Swapping side chains in a minibinder against a DUF4314 protein

Our target is a DUF4314 domain-containing protein from Spirochaetota.

Target sequence: MDYECDSTLAELKKRFPAGALVELVKMEDGDSPPMGAKGEVLHVDALGTVHVLWETGSTLGIIPSVDEIRLVSEAQGGGNG

Starting binder sequence: SNISERELRELIEAIAEVLIAVNGPISPRQRRDLERTLLRRYEYYGSDEYLRRYRREAVEELRRRQ

Structure prediction before any mutation:
């Protein structure tokens, strides 16, 4: 079992603060939002789960060691959007 | 540690109930998503330890709000 979770909790909270805009890159789950879906980070919990409100209305959480998200560029949505 | 499927479901449901008590009602979809995420965590780590820790932290948060 490969892990990055405990060594990166502080990094996750810094990288994905509440309000951060993210895009879904990878999630293998029948209930996942579509790949490319946008969402807003709600918070990172003590287990390292990144909780996101997805544009689809889903709040399915991200497990960073298995799923992948990326921060959305500020070029189009940041501050003015 | 080994946990039965029933015990796992009960643990996940108990966590959801505590979070609802802390944060207020959530939609059926939000609850399903929360429970699914908790199950995915168990499936990945193969242990209920993370879920029990999370429940304990949620209970502590509930007590702070009282």
């Amino acid at each position: 079992m490969d892990y990055e979770c405990d060594s990166t909790l502080a990094e996750l909270k810094k990288r994905f603060p509440a309000g951060a805009l993210v895009e879904l890159v990878k999630m293998e789950d029948g209930d996942s939002p579509p790949m490319g879906a946008k969402g807003e980070v709600l918070h990172v919990d003590a287990l390292g789960t990144v909780h996101v409100l997805w544009e689809t209305g889903s709040t399915l959480g991200i497990i960073p060691s298995v799923d992948e998200i990326r921060l959305v560029s500020e070029a189009q949505g940041g501050g003015n959007g | 540690s080994n946990i039965s499927e029933r015990e796992l479901r009960e643990l996940i449901e108990a966590i959801a109930e505590v979070l609802i008590a802390v944060n207020g009602p959530i939609s059926p979809r939000q609850r399903r998503d929360l429970e699914r995420t908790l199950l995915r965590r168990y499936e990945y780590y193969g242990s209920d330890e993370y879920l029990r820790r999370y429940r304990r932290e949620a209970v502590e948060e509930l007590r702070r709000r009282q």

Nothing here comes from measurement: every structure and every effect is a computed prediction.

We begin with R41T, in the binder's second helix, which is predicted to weaken binding severely. Arg41 hydrogen-bonds to the target's Thr49 and Leu47 backbone, and rests against Leu47 and Ile63. Threonine is probably too short to reach them, and no reliable bound arrangement emerges. The starting binder remains the parent sequence, the best so far, on which each swap is made.

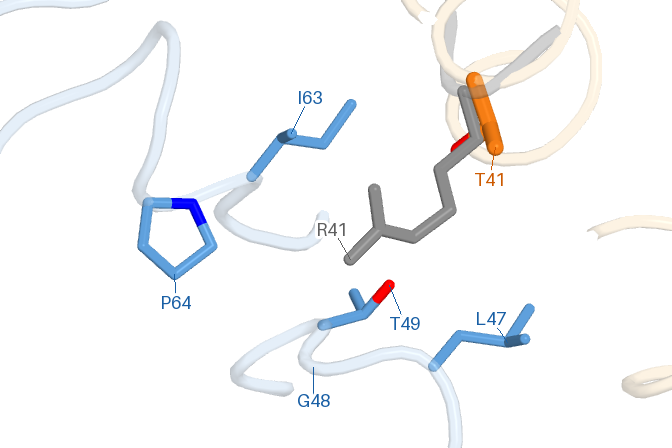
R41T laid onto the earlier pose, with the old side chain gray, the new one orange and target residues, including Leu47, Thr49 and Ile63, blue. In every panel, a dashed line is a polar contact in that particular model; only those that persist from model to model count as bonds in the text.

With L11I, in the first helix, predicted binding is essentially unchanged. Neither leucine nor its isomer makes lasting contact with the target. The binder's Gln30 settles against target Thr59, to no evident benefit, and we keep Leu11.

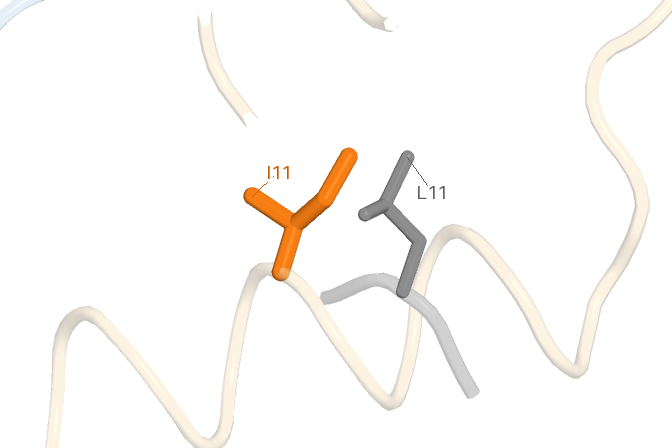
L11I, with the old binder laid onto the new pose and no target residue close enough to draw.

Next comes Q30S, in the second helix, and the modelled interface improves. Glutamine only grazes the target's Thr59, whereas serine sits against it and forms a hydrogen bond, so a short polar side chain seems to suit the spacing. The binder's Tyr54 also gains a hydrogen bond to target Asp45. Ser30 joins the parent sequence.

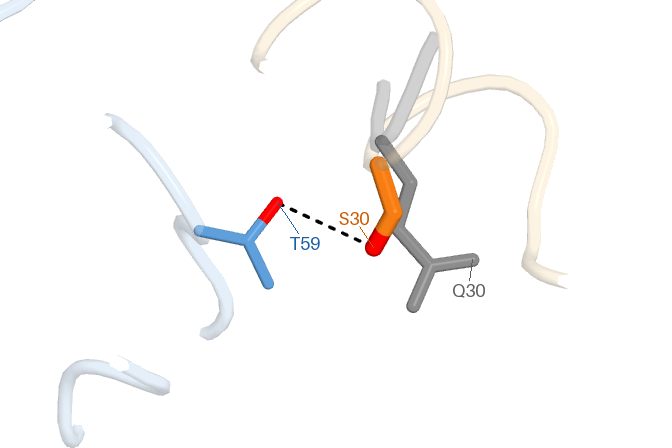
Q30S beside target Thr59.

The V18S design, altered in the first helix, is predicted to bind more weakly. Neither residue holds on to the target, so contacts offer no explanation, though losing a hydrophobic side chain might unsettle the binder's own fold. Val18 stays.

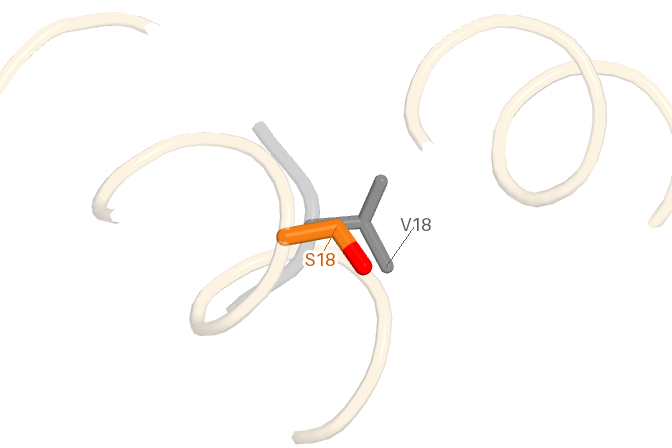
V18S, with no target residue near enough to show.

With R40Y, in the second helix, the modelled interface deteriorates sharply. Arg40 forms salt bridges with the target's Asp29 and Asp67 and lies against Ile63. Tyrosine has no positive charge to offer those acids, which may be why this design cannot be placed on the target with confidence. We keep the arginine.

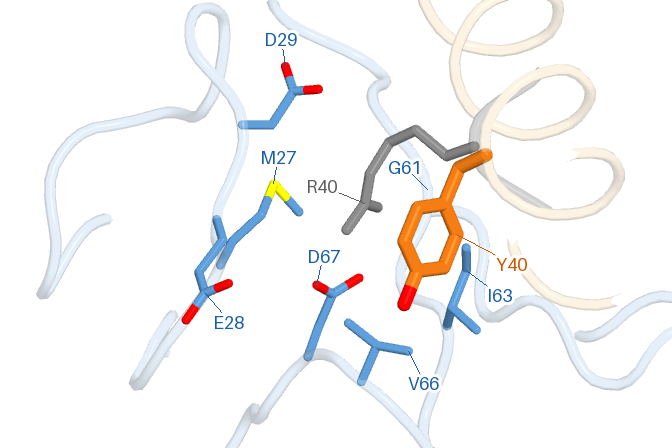
R40Y laid onto the earlier pose, near target Asp29, Ile63 and Asp67.

Back at position 41, R41Q is predicted to weaken binding. Glutamine retains the hydrogen bond to target Thr49 and the contact with Ile63, but gives up both the packing and the backbone bond at Leu47. A new hydrogen bond from binder Tyr44 to target Ser65 apparently cannot compensate, and the swap is dropped.

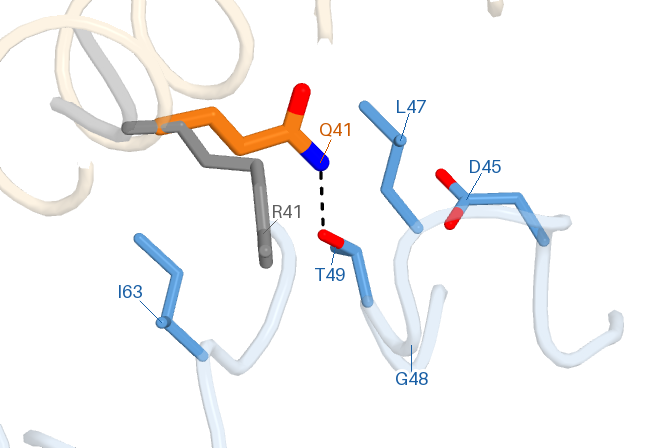
R41Q with target Leu47, Thr49 and Ile63.

Moving to the third helix, Y50L is predicted to strengthen binding greatly. Tyrosine leans on the target's Leu47, while leucine hardly reaches it, so the contacts do not account for the gain. Perhaps a smaller side chain that favors helices lets this region settle better. We carry Leu50 forward with Ser30.

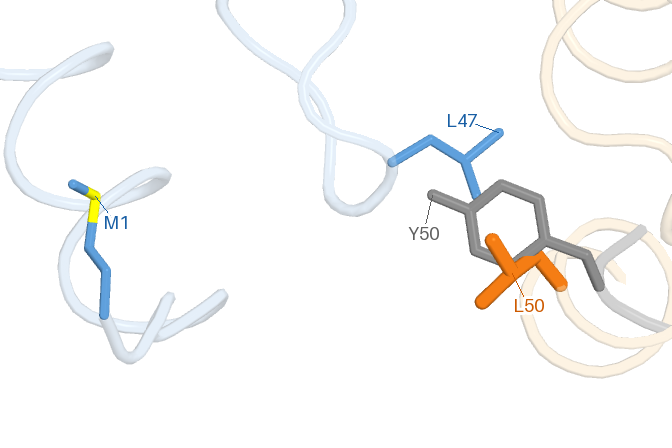
Y50L with target Met1 and Leu47.

In the second helix, T37H gives a design predicted to bind more weakly. Thr37 hydrogen-bonds to the backbone of target Gly61. Histidine still touches Gly61 and reaches Ile63, but trades that bond for one to Thr49. Around target Thr59, the binder's Ile26 gains a contact and Asp33 a hydrogen bond, while Ser30 loses its bond. Binder Arg41 also stops resting on Leu47. The ring may be too bulky for such a close approach to the target's backbone, and Thr37 stays.

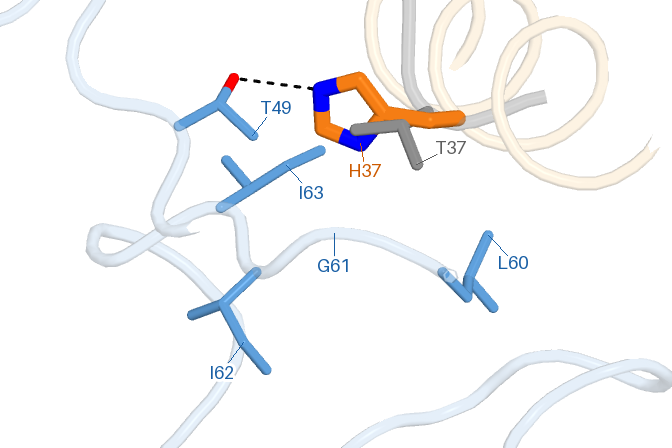
T37H among target Thr49, Gly61 and Ile63.

When the third helix takes Y54Q, the modelled interface deteriorates greatly. Tyr54 hydrogen-bonds to the target's Asp45 and spreads across Asp45, Ala46 and Leu47. Glutamine keeps only the Leu47 contact, and binder Arg29 lets go of target Thr56 and Gly57. Tyrosine's broad ring and polar tip seem well matched to this partly hydrophobic patch, and we retain it.

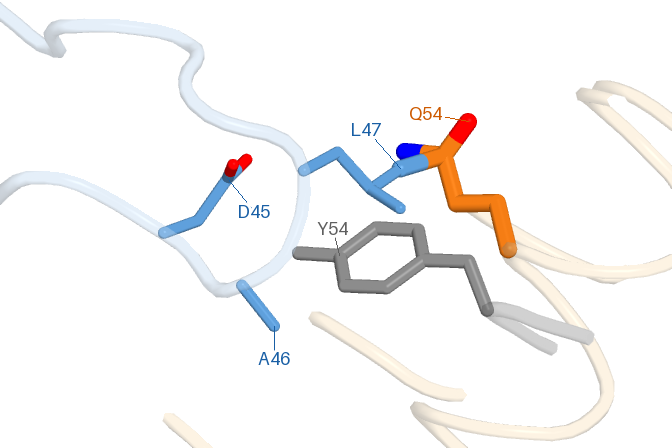
Y54Q with target Asp45, Ala46 and Leu47.

R41F puts an aromatic ring in the second helix and is predicted to weaken binding drastically. No dependable complex emerges. Phenylalanine could in principle cover the target's Leu47 and Ile63, but its side chain cannot replace arginine's hydrogen bonds, a plausible cause of the loss. The parent sequence is unchanged.

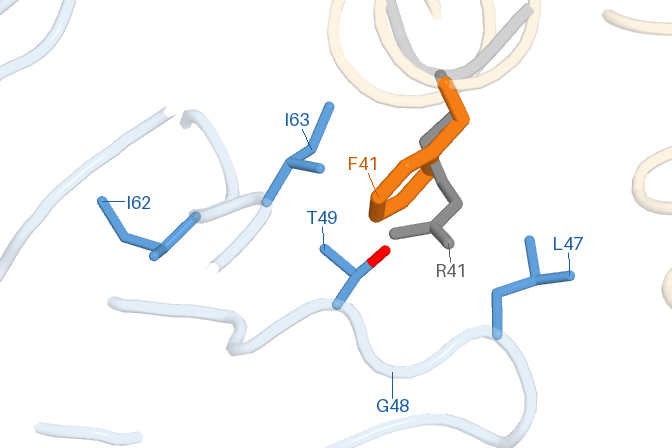
R41F laid onto the earlier pose, near target Leu47, Thr49 and Ile63.

The D33V design, also altered in the second helix, is predicted to bind far more weakly. Asp33 hydrogen-bonds to the backbone of target Thr59 and nestles against Thr59 and Leu60. With valine, the binder's placement becomes uncertain. A branched, nonpolar side chain cannot supply that bond and may also strain the helix, so we keep Asp33.

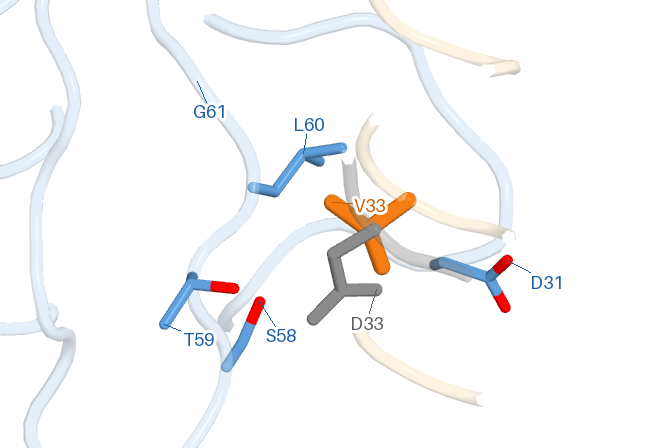
D33V near target Ser58, Thr59 and Leu60.

One turn along, R36M makes the modelled interface deteriorate severely. Arg36 forms a salt bridge with the target's Asp29 and lies against Leu60, while the uncharged methionine merely brushes Asp29, Asp31 and Leu60. The binder shifts: its Arg29 leaves target Thr56 and Ser58, and its Ser30 loses the bond to Thr59, although Asp33 gains one there. The charge pair probably helps hold the helix in register. Arg36 remains.

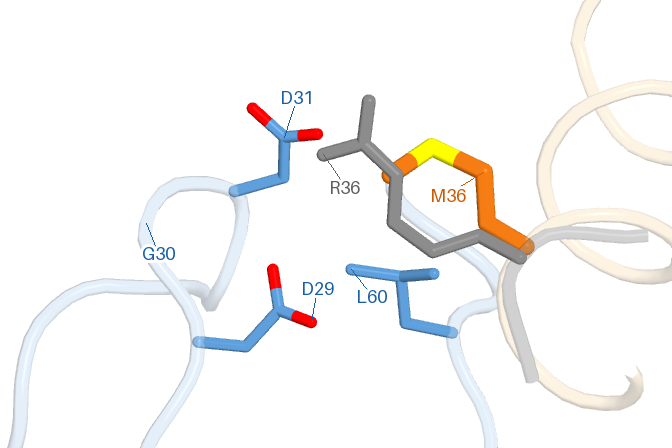
R36M with target Asp29, Asp31 and Leu60.

R41Q now returns on a parent sequence containing Leu50, and is predicted to weaken binding by a wide margin. This time glutamine touches target Leu47 and Ile63 and bonds to Thr49, yet again lacks the bond to Leu47's backbone. In the binder's third helix, Tyr54 loses its contact with Leu47, while Arg53 and Glu57 meet target Leu47 and Ala46, respectively. Keeping the Thr49 bond appears insufficient, and the swap is discarded again.

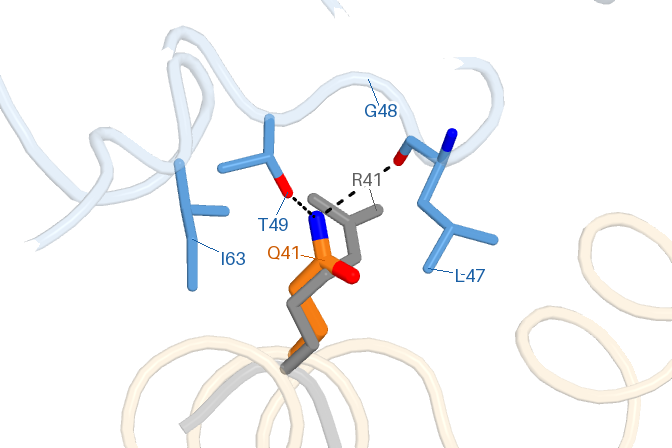
R41Q beside target Leu47, Gly48, Thr49 and Ile63.

With R32I, in the second helix, the design is predicted to bind more weakly. Arginine's salt bridge to target Asp31 disappears, and isoleucine finds no stable partner. Binder Arg29 also slips off target Ser58, while Asp33 adds a bond to Thr59. Positive charge again seems useful facing this acidic loop, and Arg32 stays.

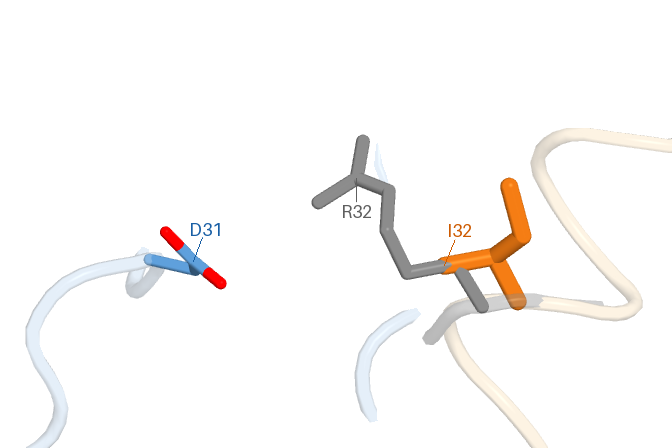
R32I beside target Asp31.

R41W brings an indole ring to the second helix and is predicted to strengthen binding. Tryptophan gives up arginine's contacts with target Thr49 and Ile63, but still lies against Leu47 and hydrogen-bonds to its backbone. Unlike phenylalanine, it has a ring NH to donate. Of the residues tried here, only arginine and tryptophan show that backbone bond, which suggests it matters. Why tryptophan does better is not clear from the contacts, though its rigidity may help. Trp41 enters the parent sequence.

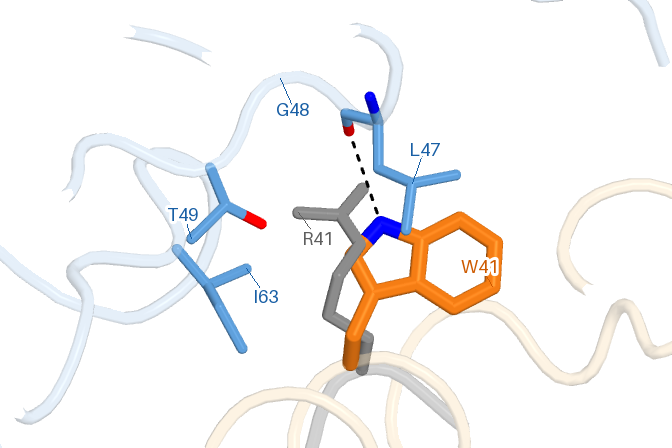
R41W with target Leu47, Thr49 and Ile63.

In a binder loop, P25Y is predicted to weaken binding severely. Pro25 has no persistent contact with the target, yet the tyrosine design finds no convincing bound position. Contacts leave this unexplained, but proline may shape the loop leading into the second helix. We keep it.

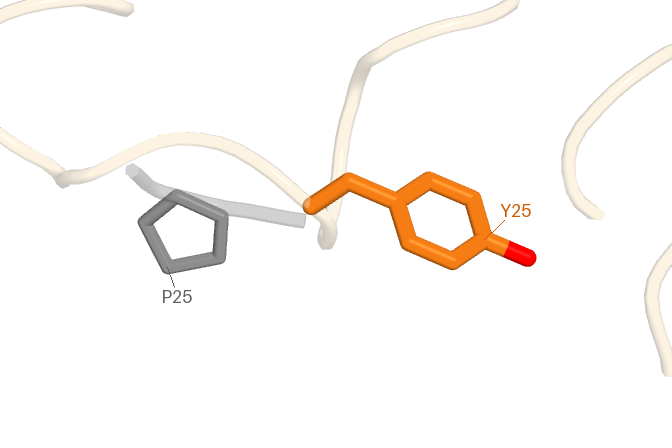
P25Y laid onto the earlier pose, with no target residue close enough to draw.

The best design overall carries Q30S, R41W and Y50L. Its interface is modelled with confidence, and it is predicted to bind far more tightly than the starting binder.

Final binder sequence: SNISERELRELIEAIAEVLIAVNGPISPRSRRDLERTLLRWYEYYGSDELLRRYRREAVEELRRRQ

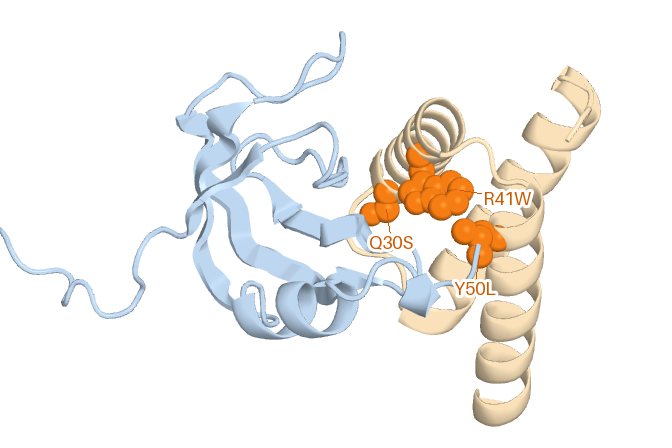
The whole final complex, with the target pale blue, the binder pale orange and the side chains that differ from the start as orange spheres.

So what does this target want? The predictions favor a second helix that presents positive charge to the target's acidic loops, with Arg36 at Asp29 and Arg40 at Asp29 and Asp67. They also favor hydrogen bonds to the target's backbone: short, polar Asp33 and Thr37 reach Thr59 and Gly61, and a large donor at position 41, preferably tryptophan, reaches Leu47. Binder Ser30 and Arg32 are preferred to the alternatives tried, although neither keeps a steady contact in the final model.

On the third helix, the predictions favor Tyr54 across target Asp45 to Leu47, and leucine at position 50, which ends up against target Met1 and Tyr3. The binder's Arg29, Tyr44, Tyr45 and Arg53 also touch the target, but no swap tests them.

The changes to avoid, by these predictions, are removing the charges that face the acidic loops, sacrificing backbone hydrogen bonds for other contacts, and losing the ring at position 54. Binder Val18 and Pro25 are also best kept, since a residue can matter without touching the target.